A lone phenylalanine sits among the aliphatic, polar and charged side chains of a helical site on the AGAP007650-PA-like protein from Myzorhynchus, the target of this 63-residue minibinder. All structures and changes in binding described here come from computation, not experiment.

Target sequence, possibly a single domain: MVLDTSREWNMATGFHTVGVGSSARKMLLTALEEKRLVVGLSSAIRSLATEPNRFSFCFLAPLENDESGGHLQEVLLEAFCFEHDIYIIRVDSADKLSRLVQSPVVASCALIRKLPAKMVRRMNSAYRRSESILVEHCELCWEEPHKPVVKLPEK

Starting binder: NKKKSKERRRELIQKFFKIYYKIEKIDDEEVFEEMASPLEKAVDDFEKGDVNEEELDELDKYL

Each variant is made from the best design so far and compared with it. Mutations always refer to the binder.

## Variant 1

The starting design has no reliably modelled position on the target, so no contacts can be assigned to it. What are K6Q, Y20K and I23H, all in helix 1, predicted to do to binding?

Together they are predicted to impair it. The placement stays uncertain, no single mutation can be blamed, and all three are dropped.

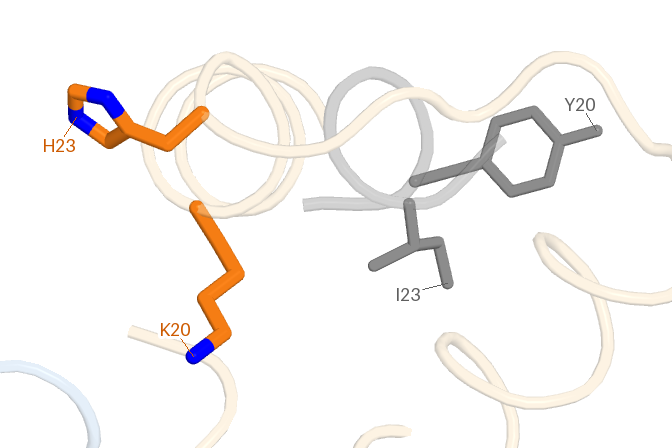
Y20K and I23H, with the old binder laid onto the new pose and no target residue near enough to draw; close-ups show old side chains gray, new ones orange and target residues blue. Throughout, dashed lines are the polar contacts of just the one model drawn; some don't hold up in repeat predictions, and the text doesn't count them.

## Variant 2

R9, in helix 1, has no known partner yet. Would an R9K variant be expected to bind better or worse?

Worse. Lysine keeps the positive charge, but without a dependable model of the complex the reason is unclear. Arginine stays.

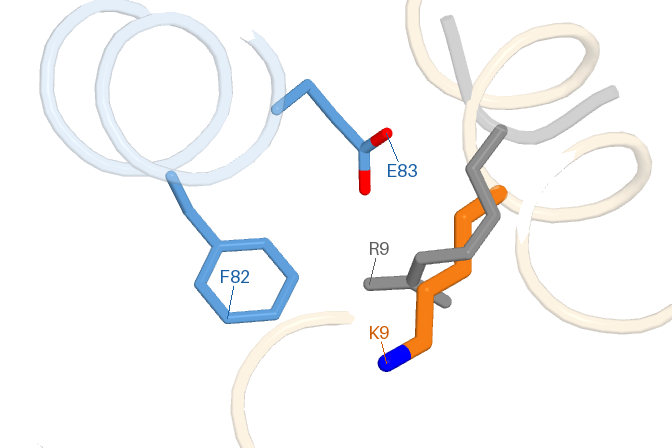
R9K with target F82 and E83.

## Variant 3

E24, also in helix 1, has no assignable contacts. Does E24D weaken predicted binding?

No, it looks about the same. Shortening this acidic side chain leaves the binder's placement unresolved, and the starting design is kept.

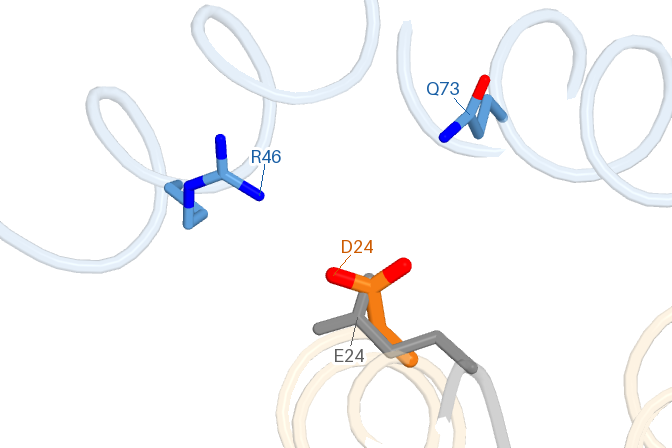
E24D with target R46 and Q73.

## Variant 4

E40 lies in helix 2, its partners likewise unknown. In which direction does E40L move predicted binding?

Upward. The binder now docks convincingly, with L40 against target H71, L72 and V75. This largely nonpolar patch probably suits leucine better than glutamate, whose charge is costly to bury. E40L is carried forward.

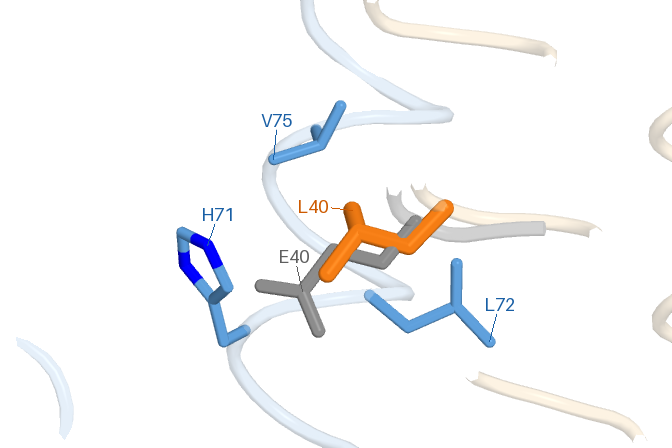
E40L with target H71, L72 and V75.

## Variant 5

E47, in helix 2, rests against target A79. Would E47H hurt how the binder sticks?

No, it is predicted to help. H47 still meets A79. Elsewhere, binder Y21 now touches target I45 and hydrogen-bonds to its backbone, while binder F32 reaches target S68. Removing a negative charge near the target's E78 may be the benefit. E47H is kept.

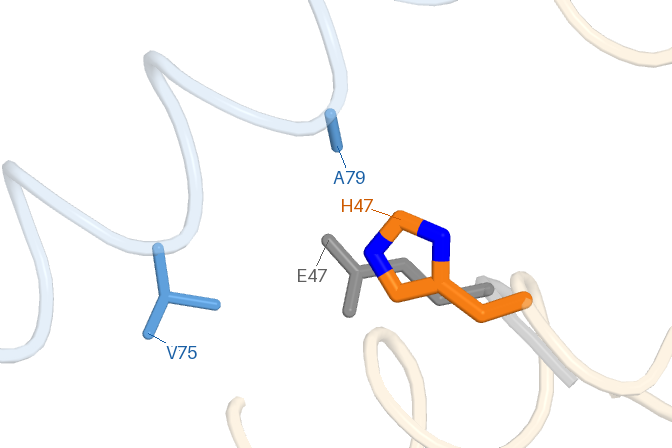
E47H with target V75 and A79.

## Variant 6

R10, in helix 1, lies against target E83 and H84, hydrogen-bonds to the E83 backbone and forms a salt bridge with target D85. What is R10K expected to do to binding?

It is expected to impair it. K10 retains only the H84 contact, and binder E33 loses its hydrogen bond to target S68. Lysine's single amino group apparently cannot reproduce the bonds of arginine's broad guanidinium group. The mutation is dropped.

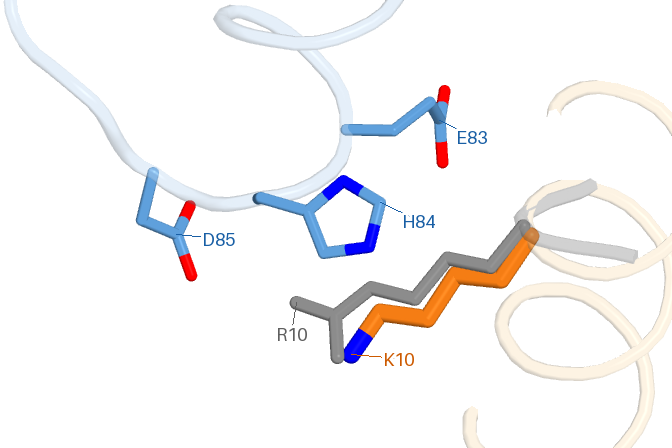
R10K with target E83, H84 and D85.

## Variant 7

K6 forms a salt bridge with target D85, R10 engages target E83, H84 and D85, and V43 in helix 2 touches target V75. Is a variant with K6R, R10N and V43M predicted to bind better or worse?

Far worse, and the complex can no longer be modelled reliably. Losing arginine's bonds or crowding V75 could contribute, but the effects cannot be separated. None is kept.

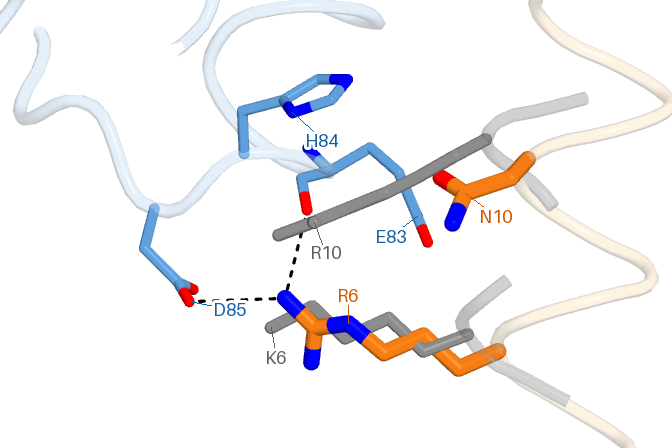
R10N and K6R with target E83, H84 and D85.

## Variant 8

R10 still bonds to target E83 and D85 and leans on H84. Does R10I weaken predicted binding?

Yes, by a wide margin. I10 touches only H84. The binder also loses the K6 salt bridge to target D85, the F16 contact with target L76 and the Y21 hydrogen bond to target I45. Isoleucine's side chain cannot hydrogen-bond, which probably suits this polar edge poorly. It is discarded.

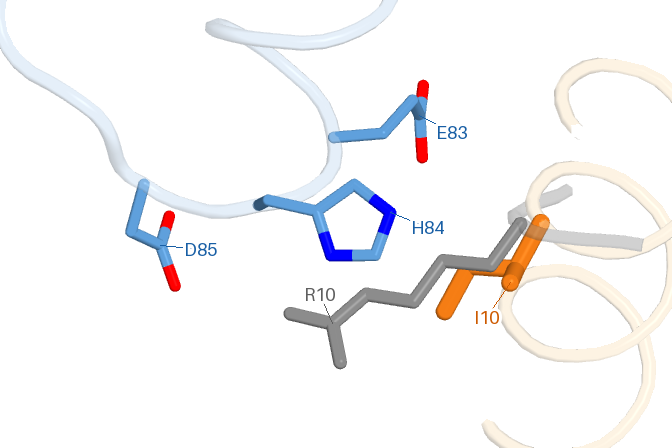
R10I with target E83, H84 and D85.

## Variant 9

F46, in helix 2, sits against target E83. Which way does F46Y shift predicted binding?

Downward. Y46 adds a hydrogen bond to E83 and a contact with target A79, but binder E33 loses its hydrogen bond to target S68. Accommodating the hydroxyl may shift the helix, so an added bond need not be a net gain. Phenylalanine stays.

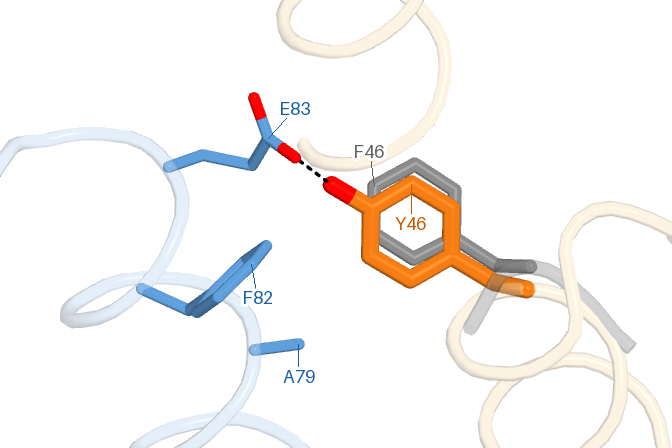
F46Y with target A79, F82 and E83.

## Variant 10

In the best design so far, R9 lies along target E83 and forms a salt bridge with it. Would R9K hurt binding in this setting?

Yes, it is predicted to hurt badly. K9 touches E83 without the salt bridge. Binder V43 and F46 gain contacts with target L76 and A79, but binder R10, F16 and Y21 lose packing against target E83, L76 and I45, respectively. Arginine's reach and shape seem to matter beyond its charge, and it is retained.

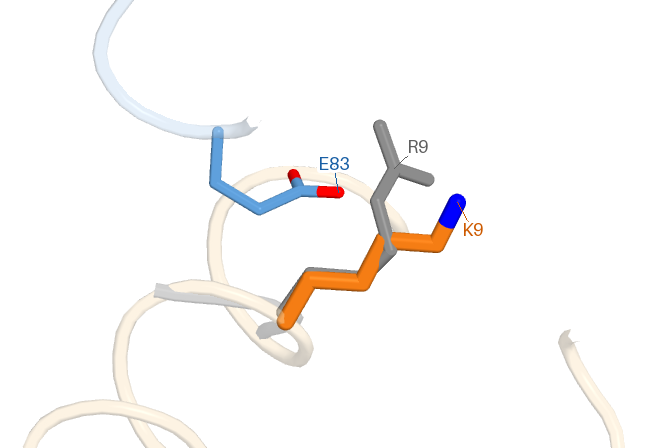
R9K with target E83.

## Variant 11

I13 in helix 1 nestles against target A79, F80 and E83. In helix 2, F32 covers target S68 and G69, and L39 meets target L72. What do I13K, F32V and L39W do to predicted binding?

They impair it severely, leaving no trustworthy docked structure. A charge beside F80, a lost aromatic ring and extra bulk at L72 are all plausible causes, though none is tested alone. All are dropped.

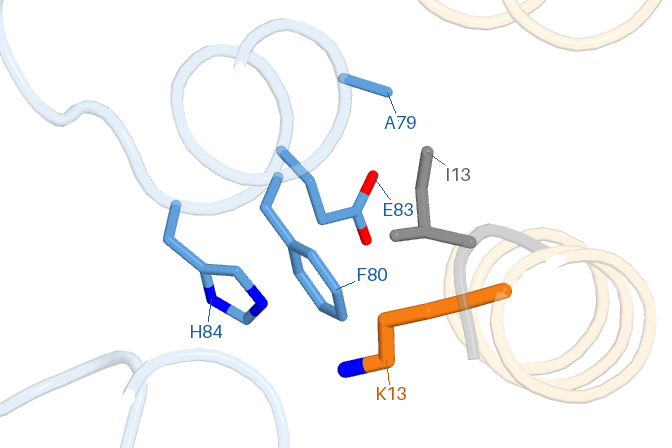
I13K with target A79, F80, E83 and H84.

## Variant 12

K6 pairs with target D85, E29 in helix 2 has no lasting target contact, and L39 touches target L72. Should a variant with K6N, E29Y and L39I bind better or worse?

It is predicted to bind far worse, and its position becomes uncertain. Asparagine cannot form a salt bridge, and isoleucine branches differently from leucine, but the responsible change is unknown. None is carried forward.

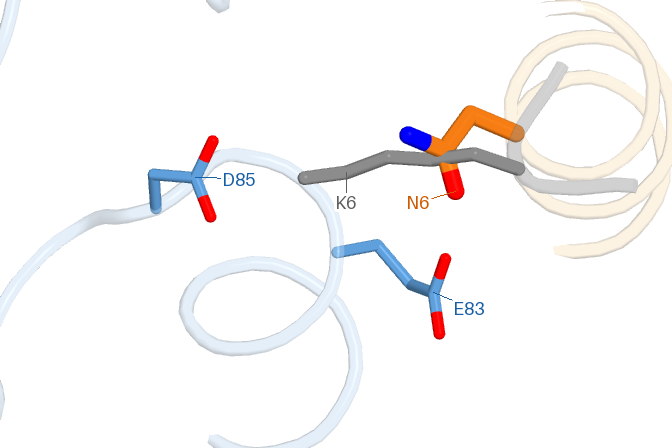
K6N with target E83 and D85.

## Variant 13

H47 rests against target A79. Does H47K weaken predicted binding?

No, it strengthens it. K47 only brushes target V75 and E78, so packing does not explain the gain. Attraction to the acidic E78 could, although no salt bridge is modelled. H47K joins the best design so far.

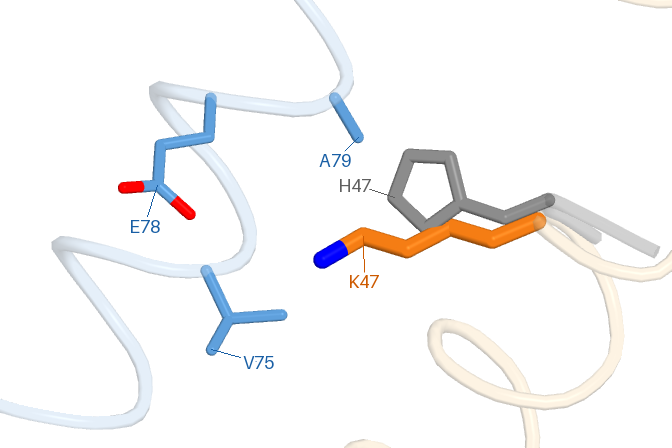
H47K with target V75, E78 and A79.

## Variant 14

K47 makes glancing contact with target V75 and E78. In which direction does K47I move predicted binding?

Downward. I47 just grazes target A79, while binder R10 loses its packing on target E83 and its salt bridge to D85. Isoleucine seems to give up a useful charge for very little nonpolar contact. Lysine stays.

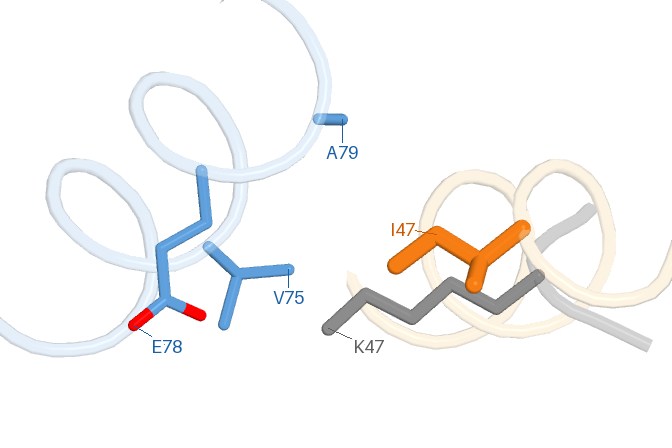
K47I with target V75, E78 and A79.

## Variant 15

In helix 1, R10 engages target E83, H84 and D85, and Q14 has no persistent partner. Y21 touches target A49 and hydrogen-bonds to the backbone of target I45. Would R10E, Q14H and Y21R together hurt binding?

No, they are predicted to help. E10 lies against H84 and hydrogen-bonds to it, while H14 and R21 only skim target A49 and R46. Binder F16 gains target F80, binder F17 trades target L76 and F80 for R46, and binder I13 leaves target A79.

Helix 1 appears to settle differently, and no one mutation can take the credit. Position 10 may need a hydrogen-bonding partner more than a positive charge, since K10 and I10 make no such bond. All three mutations are kept.

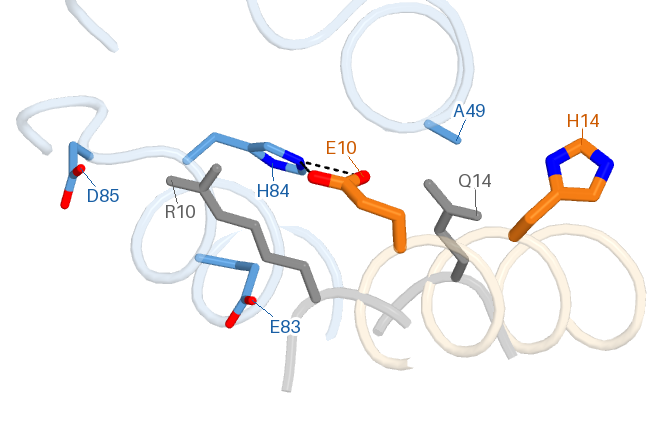
R10E and Q14H with target A49, E83, H84 and D85.

## Variant 16

I13 now sits against target F80 and E83. What is I13V predicted to do to binding?

It impairs it greatly. V13 keeps both partners, but binder E10 loses its hydrogen bond to target H84 and presses close to the like-charged E83. Binder F17 replaces F16 against F80, and binder R9 loses packing on E83. Isoleucine's extra carbon may hold the helix in place, and I13V is dropped.

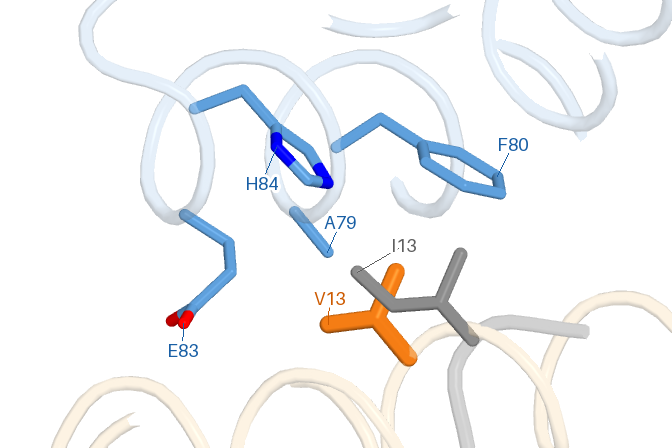
I13V with target A79, F80, E83 and H84.

## What the predictions favor

The best design overall is variant 15, carrying R10E, Q14H, Y21R, E40L and E47K. It has a confidently modelled interface and is predicted to bind far better than the start.

Final binder: NKKKSKERREELIHKFFKIYRKIEKIDDEEVFEEMASPLLKAVDDFKKGDVNEEELDELDKYL

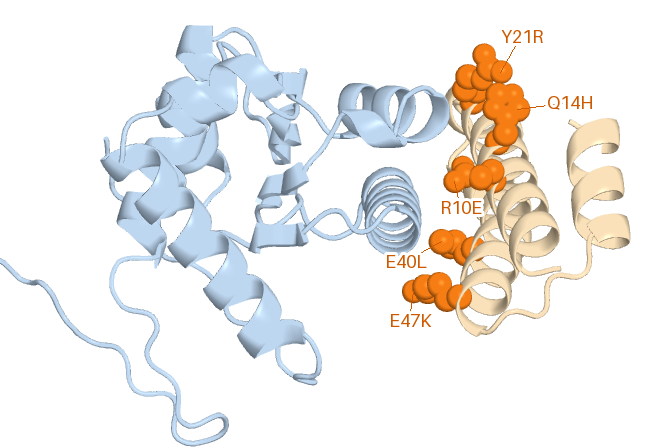
The whole final complex, with the target pale blue, the binder pale orange and side chains that differ from the start as orange spheres.

The predictions favor a nonpolar center. Binder L40 covers target H71, L72 and V75, flanked by binder L39 and V43, and binder I13 and F16 meet target F80. Binder F17 lies on target I45, R46 and A49, while binder Y20 spans target I45, L72, Q73 and L76, hydrogen-bonding to Q73. Among these, only positions 13 and 40 are tested singly, favoring isoleucine over valine and leucine over glutamate.

At the edges, the models favor arginine at binder position 9 for a salt bridge to target E83, phenylalanine at 46 beside it, and a side chain at 10 that hydrogen-bonds to target E83 or H84. Lysine does best at 47, near target E78. At the other end, binder F32 covers target S68 and G69, and binder E33 hydrogen-bonds to S68.

The predictions argue against glutamate at binder positions 40 and 47, isoleucine at 10 and 47, and the seemingly conservative swaps R9K, R10K, I13V and F46Y.